# Side-chain chemistry at a nanobody interface with a plant alpha-amylase

The site considered here, on a flowering-plant alpha-amylase type B isozyme (possibly a single domain of it), poses a problem of mixed chemistry. Helices, strands and loops present aromatic and aliphatic groups alongside polar and charged ones, so a binder must cover nonpolar surface without stranding groups that need water or a hydrogen-bond partner. All structures and effects on binding described here are computed, being judgements drawn from a predicted interface rather than measurements.

The target sequence is: MWPFPSDRVMQGYAYILTHPGTPCIFYDHFFDWGLKEEIDRLVSIRTRQGIHSESKLQIIEADADLYLAEIDSKVIVKLGPRYDVGHLIPGGFKVVAHGKDYAVWEKI

The starting nanobody (VHH) is: QVQLQESGGGLVQAGGSLRLSCAASGSISSIAIATWYRQAPGKQREWVATMFASGFTYYASSVEGRFTLSRDNAKNTVYLQMNSLKPEDTAVYYCNLISGKSQYWGQGTQVTVSS

Predicted complex (target, then binder):
């Protein structure tokens, strides 16, 4: 049985791995907390889409229960507990990562 | 029009402390995400710390244990307490606030840590 939900930690990683700036990954989260697969998926998206320090951010929604933003017209990230956001996602994007209170889409 | 003003930077000896402030002028919605970045000359902008509306905070490994993010909701002000400063922390520090559908940047405040 997986010993703990890491919902708030993964929201942090979903933010930093899709946003400009040099991110970091803590050893404990990656190896000890069982988050390796989710973190690896986010790292792969960042690398595949070429997100970097000069990437451009467009905010679609940002309030207490939802942050939704588009990065470089290539990636959309969602953070927060509100899940019914499909109507806010532009056509031509597919979901490629998700978990408790986060999701990431890529442009097809 | 909302503008952000960073303050609290300056020159400090290694091992010292500084407290940076980021204050919004004018009315903004409640802050959804507050982030500090830094950039040394000739380097890419580096993520330092982020706080979500929930209060949950994240720090870069290079500053964890030394820097603390906090905020005063009544003043729409975000603070970065920087302790045990090292010459490697020398950079221009930028505040970024996300509120509503807008992103706001400050002009930056210089932090210089002498050896």
């Amino acid at each position: 049985m997986w010993p703990f939900p890491s919902d708030r930690v993964m929201q942090g990683y979903a933010y930093i791995l899709t946003h400009p700036g040099t991110p970091c990954i803590f050893y404990d989260h990656f190896f000890d907390w069982g988050l390796k697969e989710e973190i690896d998926r986010l790292v792969s998206i960042r690398t595949r889409q070429g997100i970097h320090s000069e990437s451009k951010l467009q905010i679609i929604e940002a309030d207490a229960d939802l942050y939704l933003a588009e990065i470089d017209s290539k990636v959309i990230v969602k953070l927060g507990p509100r899940y019914d956001v499909g109507h806010l996602i532009p056509g031509g994007f597919k979901v490629v990562a998700h978990g408790k209170d986060y999701a990431v889409w890529e442009k097809i | 029009q909302v503008q952000l003003q960073e303050s609290g930077g300056g020159l400090v000896q290694a091992g010292g402390s500084l407290r940076l402030s980021c204050a919004a002028s004018g009315s903004i919605s409640s802050i959804a995400i507050a982030t500090w970045y830094r950039q040394a000359p000739g380097k890419q902008r580096e993520w330092v710390a982020t706080m979500f509306a929930s209060g949950f905070t994240y720090y870069a490994s290079s500053v964890e244990g030394r820097f603390t993010l906090s905020r005063d909701n009544a003043k729409n002000t975000v603070y970065l307490q920087m302790n045990s400063l090292k010459p490697e922390d020398t950079a221009v520090y930028y505040c970024n606030l996300i509120s509503g559908k807008s992103q706001y940047w400050g002009q930056g405040t210089q932090v210089t840590v002498s050896s």

Numbering runs sequentially along each chain and follows no antibody scheme. Initially, binder Ile33 (CDR1), Thr50 and Phe52 (CDR2) surround the target's helical Tyr15, while binder Gly100 (CDR3) forms a backbone hydrogen bond with the target's strand residue Ala62. Each round makes substitutions in the best design so far and is compared with it.

## Round 1: I33T and Y58V

With I33T and Y58V, computed binding goes down. Binder Ile33 originally lies against target Tyr15 and Tyr67, while Tyr58 in CDR2 hydrogen-bonds to the backbone of target Arg8. The variant has no reliable pose, so its contacts are unknown, but smaller side chains plausibly cover less surface, and valine cannot donate that bond. The starting design stays.

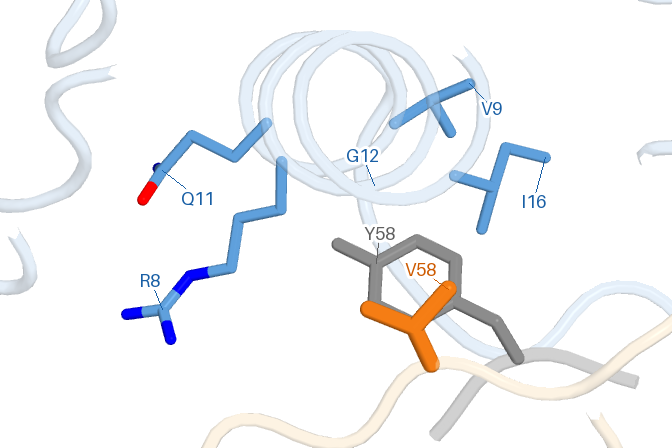
Y58V beside target Arg8, Val9, Gln11, Gly12 and Ile16, with the old side chain gray, the new one orange and target residues blue. The close-ups each come from a single predicted structure, whose polar contacts are dashed; only those that persist from model to model count as bonds in the text.

## Round 2: S54W and S99Q

S54W and S99Q are predicted to strengthen binding greatly. In CDR2, binder Ser54 merely grazes target Arg8, whereas Trp54 hydrogen-bonds to target Gln11 and meets Asp65, Leu66, Tyr67, Leu79, Gly80 and Pro81. An indole suits such a patch, offering a broad nonpolar face and an NH donor. Binder Gln99 in CDR3 only brushes target Ala62, so tryptophan is the likelier cause, though it is not isolated. Both substitutions carry forward.

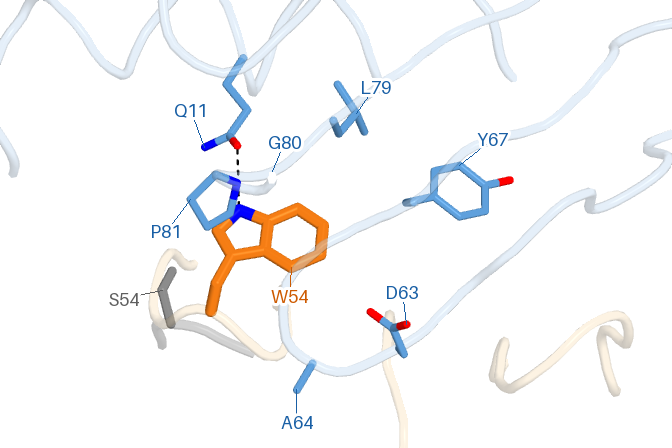
S54W among target Gln11, Tyr67, Leu79, Gly80 and Pro81.

## Round 3: I33K and G100Y

After I33K and G100Y, the modelled interface deteriorates sharply. Binder Lys33 still touches target Tyr15 and Tyr67, adding a hydrogen bond to the former, and binder Tyr100 keeps the backbone bond to target Ala62. However, binder Thr35 and Tyr37 lose their bonds to target Tyr15. Placing a charge between aromatic rings may cost more in lost hydration than it returns.

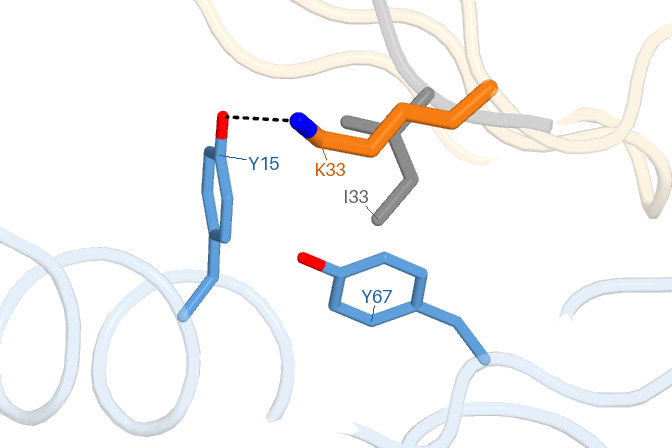
I33K next to target Tyr15 and Tyr67.

## Round 4: F56M and Y58I

The variant with F56M and Y58I is inferior by the score. In CDR2, Met56 retains contact with target Arg8 but exchanges Phe4 for Gln11. Binder Ile58 reaches target Phe4, Gly12 and Tyr15, yet lacks the tyrosine's contact with Trp2 and its hydrogen bonds to Arg8 and Gln11. Losing those polar links is a plausible cause.

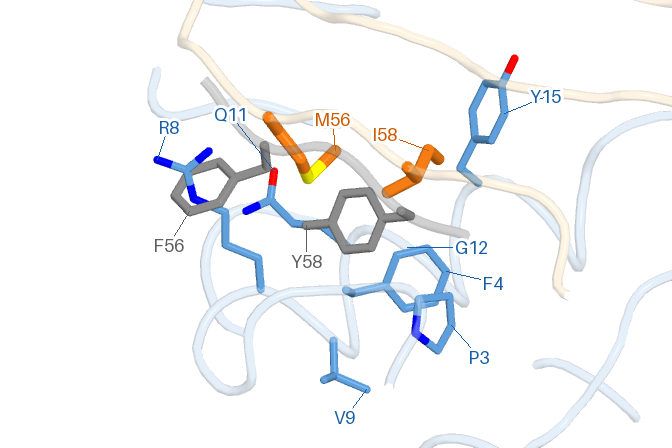
Y58I and F56M near target Phe4, Arg8, Gln11, Gly12 and Tyr15.

## Round 5: I33F and W54S

Computed binding goes down steeply with I33F and W54S. No dependable pose emerges. Serine cannot span the patch that binder Trp54 covers, and a rigid ring at binder position 33 may crowd target Tyr15 and Tyr67, although the two effects cannot be separated.

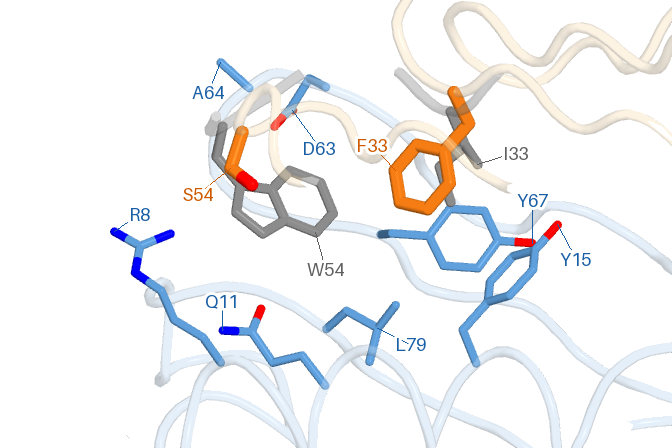
W54S and I33F with target Gln11, Tyr15, Tyr67 and Leu79.

## Round 6: I33M and F56M

With I33M and F56M, the modelled interface improves. Both methionines keep their predecessors' target partners: Tyr15 and Tyr67 for Met33, Phe4 and Arg8 for Met56. Nearby, binder Thr50 takes over hydrogen bonding to target Tyr15 from Thr35 and Tyr37, and binder Phe52 reaches target Tyr67. Flexible nonpolar chains may fit more comfortably, but similar rearrangements occur in rounds 3 and 4, so contacts alone do not explain the gain. This becomes the best design so far.

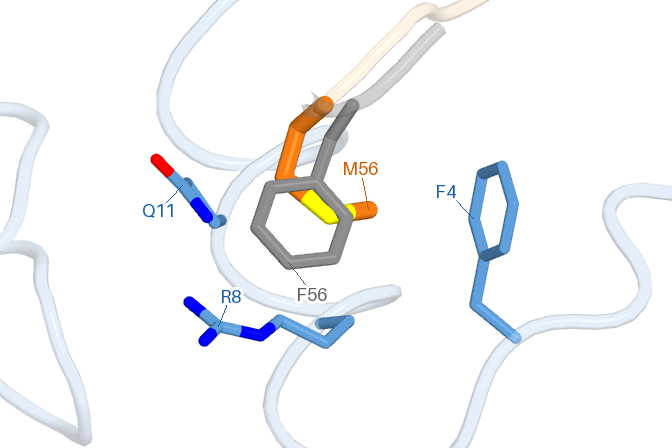
F56M beside target Phe4, Arg8 and Gln11.

## Round 7: W54M and G100K

W54M and G100K are predicted to weaken binding considerably. Binder Met54 covers much of the tryptophan's patch but misses target Pro81 and the hydrogen bond to Gln11. Binder Lys100 loses the backbone bond to target Ala62. Nonpolar bulk alone may be insufficient at position 54, though either loss could account for the decline.

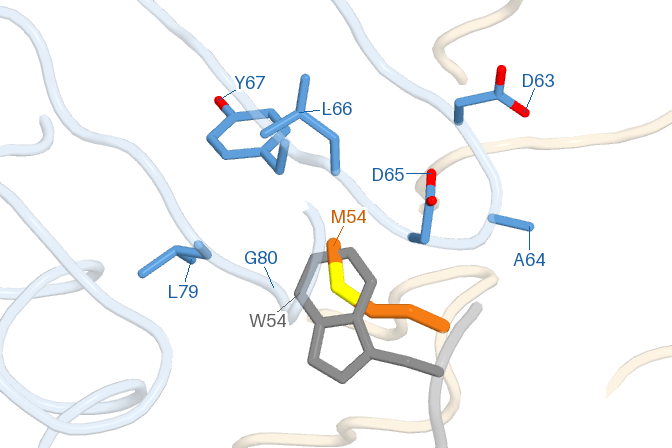
W54M against target Asp65, Leu66, Tyr67, Leu79 and Gly80.

## Round 8: F52L and G100D

F52L with G100D proves far inferior by the score. Binder Phe52 touches target Tyr15, Tyr67 and Leu79, whereas leucine keeps just Leu79, giving up the aromatic contacts. Binder Asp100 forfeits the backbone bond to target Ala62, and its charge may be unwelcome near the target's acidic Glu61 and Asp63.

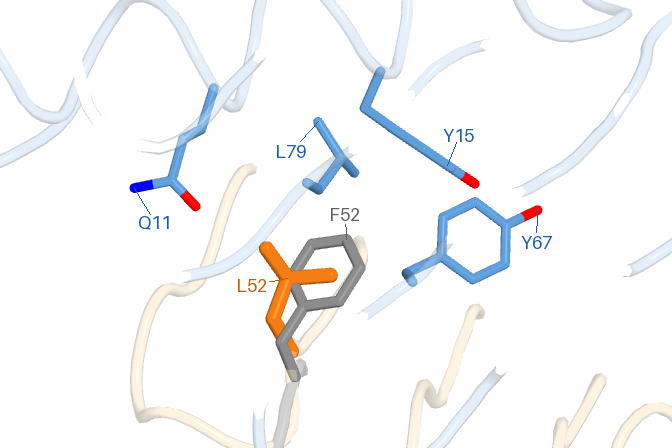
F52L among target Gln11, Tyr15, Tyr67 and Leu79.

## Round 9: T50N and T57S

Computed binding goes down with T50N and T57S. Binder Asn50 remains against target Tyr15 but no longer hydrogen-bonds to it, suggesting that polarity helps only when correctly positioned. Ser57 in CDR2, like the threonine, hardly reaches target Phe4. A new bond from binder Gln99 to target Asp63 does not compensate.

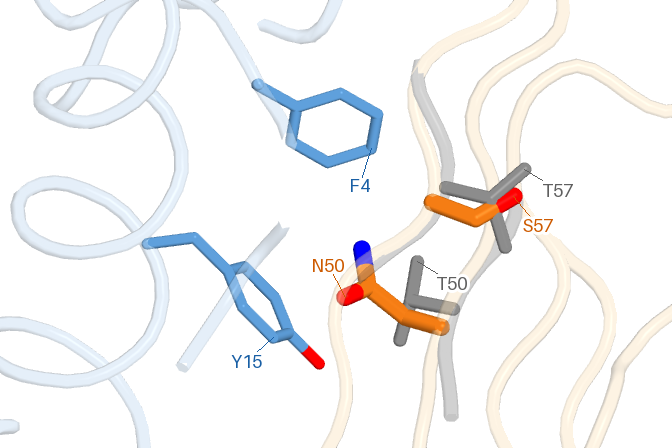
T50N and T57S near target Phe4 and Tyr15.

## Round 10: Y58H and Y59R

The modelled interface deteriorates markedly under Y58H and Y59R. Binder His58 preserves the bond to the target's Arg8 backbone, but its smaller ring leaves Trp2 and Phe4. Next door, Arg59 loses the backbone bond that binder Tyr59 makes to target Trp2, and binder Glu64 releases target Met1. The hold on the target's N-terminal loop appears to loosen as a whole.

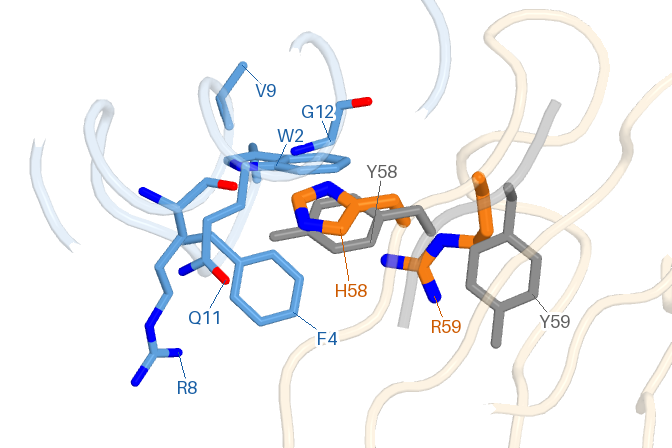
Y58H and Y59R beside target Trp2, Phe4, Arg8, Val9 and Gly12.

## Round 11: W54S and T57I

W54S and T57I together are predicted to weaken binding severely. The variant cannot be placed with confidence. Since binder Thr57 scarcely contacts the target, removing the indole from target Gln11 and the surrounding patch is the more probable explanation.

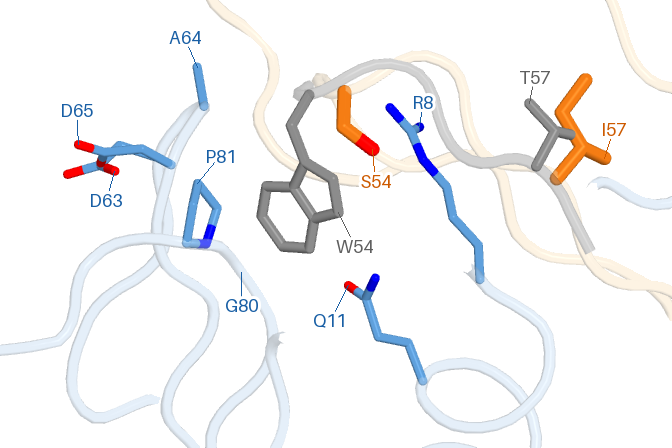
W54S and T57I with target Arg8, Gln11, Asp65, Gly80 and Pro81.

## Round 12: T50Y and Y59W

On introducing T50Y and Y59W, computed binding goes down by a wide margin. Binder Tyr50 hydrogen-bonds to the target's Gly12 backbone instead of Tyr15, and framework Trp47 loses contact with that target tyrosine. Binder Trp59 keeps its backbone bond and adds contacts with target Met1, Trp2 and Pro3. The larger rings may disturb the existing fit despite these additions.

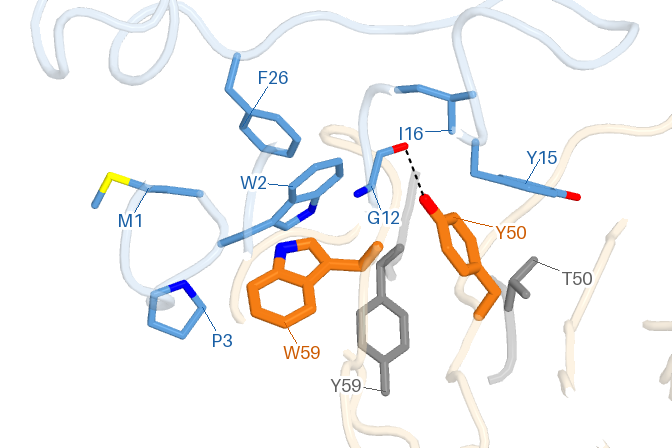
Y59W and T50Y near target Met1, Trp2, Pro3, Gly12 and Tyr15.

## Round 13: M33I and W54T

The combination of M33I and W54T is much inferior by the score. Its pose is uncertain. Isoleucine at binder position 33 is compatible with a defined pose in round 2, which points to the other substitution: threonine is probably too short to reach across target Tyr67, Leu79 and Pro81.

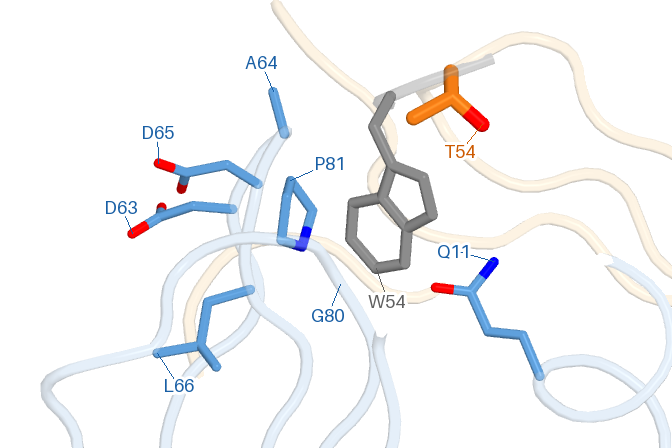
W54T beside target Gln11, Asp65, Leu66, Gly80 and Pro81.

## Round 14: F52A and Y58F

With F52A and Y58F, the modelled interface deteriorates. Binder Ala52 has no persistent target contact. Lacking a hydroxyl, binder Phe58 loses the bond to target Arg8 and moves from Trp2 and Phe4 toward Tyr13, Ile16 and Phe26. These new nonpolar contacts may explain why the decline is no larger.

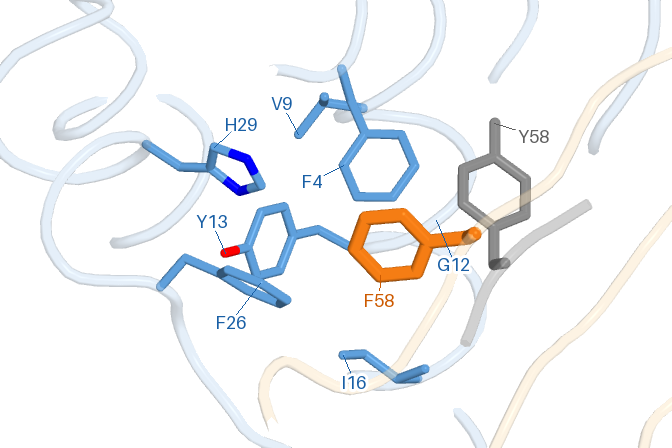
Y58F among target Phe4, Gly12, Tyr13, Ile16 and Phe26.

## Round 15: T50I and T57P

T50I and T57P are predicted to weaken binding substantially. Binder Ile50 touches target Tyr15 but cannot hydrogen-bond to it through its side chain. Binder Pro57 makes no stable target contact and may distort the CDR2 backbone, which would fit the separation of binder Phe52 from target Tyr67 and of binder Tyr58 from target Trp2.

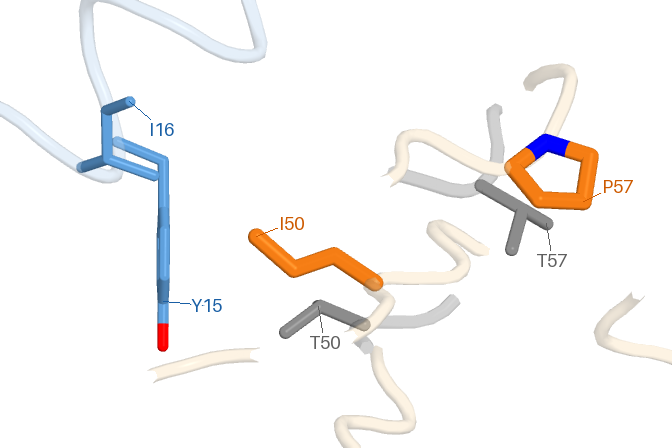
T50I and T57P with target Tyr15 and Ile16.

## Round 16: F52Y and Y58L

Computed binding goes down heavily after F52Y and Y58L. With no trustworthy pose, the reasons are conjectural. A hydroxyl at binder position 52 may fit poorly among target Tyr15, Tyr67 and Leu79, while leucine at 58 cannot supply the bond to target Arg8.

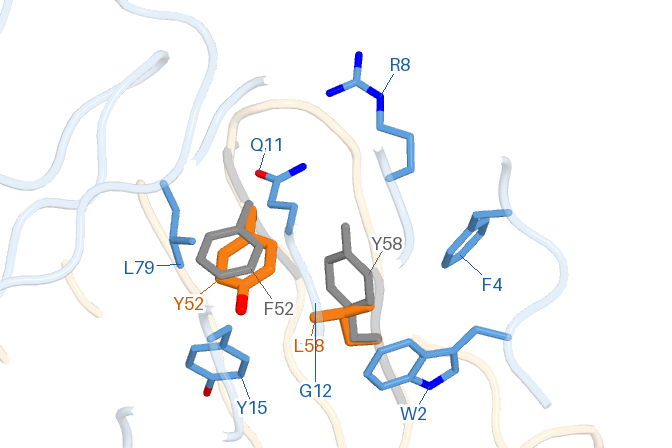
Y58L and F52Y, with the variant laid onto the earlier design's pose, near target Trp2, Phe4, Arg8, Tyr15 and Leu79.

## Round 17: F52D and G100R

F52D and G100R yield a design greatly inferior by the score. Again the pose is unresolved. Aspartate would put a charge where binder Phe52 meets largely nonpolar surface, and arginine adds bulk where binder Gly100 approaches the target's Ala62 backbone. Either could be disruptive.

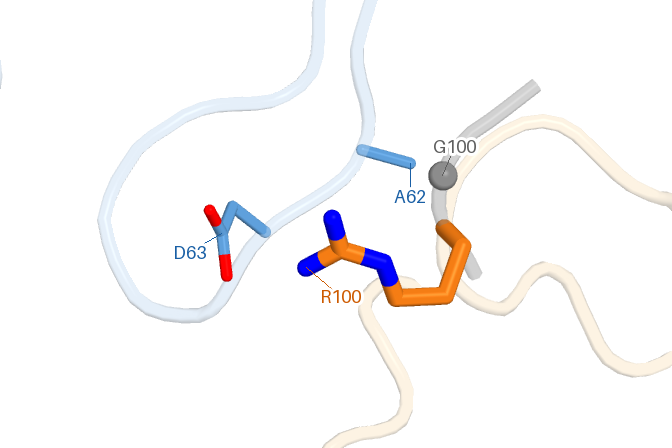
G100R beside target Ala62 and Asp63.

## Round 18: W54S and Y58I

Under W54S and Y58I, the modelled interface deteriorates severely. The prediction offers no credible placement. These substitutions remove both the binder indole that bonds to target Gln11 and the phenol that bonds to target Arg8, probably depriving CDR2 of two anchors on the same helix.

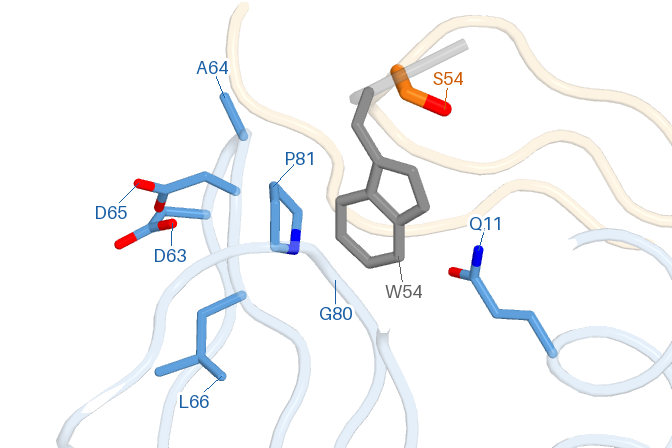
W54S with target Gln11, Asp65, Leu66, Gly80 and Pro81.

## Round 19: A53P and Y58P

A53P and Y58P are predicted to weaken binding sharply. Binder Pro53 retains the alanine's contact with target Ala64, but Pro58 keeps only target Gly12 of the tyrosine's partners. The pose shifts, and binder Thr50 loses its bond to target Tyr15. Backbone restriction in CDR2 may compound the loss of the aromatic ring.

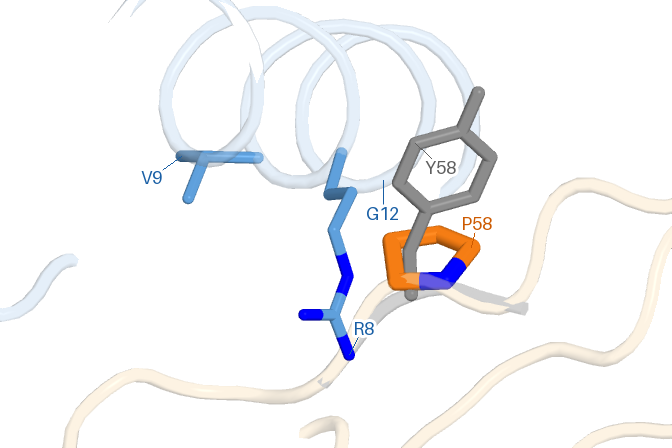
Y58P near target Arg8, Val9 and Gly12, with the old binder laid onto the new pose.

## What the predictions favor at this site

The best design overall comes from round 6 and carries I33M, S54W, F56M and S99Q. Its modelled interface is confident, and its computed binding is far above that of the start.

Its sequence is: QVQLQESGGGLVQAGGSLRLSCAASGSISSIAMATWYRQAPGKQREWVATMFAWGMTYYASSVEGRFTLSRDNAKNTVYLQMNSLKPEDTAVYYCNLIQGKSQYWGQGTQVTVSS

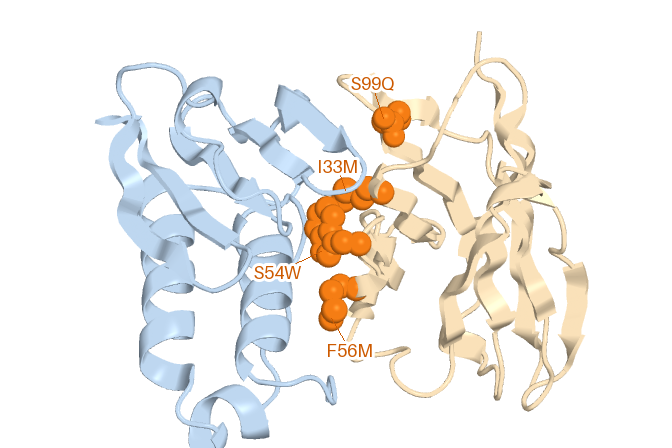
The final complex, with the target pale blue, the binder pale orange and side chains that differ from the start as orange spheres.

Because substitutions come in pairs, preferences at single positions remain inferences. The predictions favor an interface carried by aromatic side chains in CDR2. Tryptophan at binder position 54 is best supported, covering the target's Tyr67, Leu79 and Pro81 patch while bonding to Gln11. Tyr58 likewise combines a ring, against target Trp2 and Phe4, with a hydrogen bond to the Arg8 backbone. Phe52 bridges target Tyr15, Tyr67 and Leu79.

Around these, the models prefer flexible nonpolar methionines at binder positions 33 and 56, a compact threonine at 50 to bond with target Tyr15, and Tyr59 and Gly100 for backbone bonds to target Trp2 and Ala62. They disfavor shrinking the aromatic anchors, placing charges at binder positions 33, 52, 59 or 100, enlarging position 50 and introducing proline into CDR2.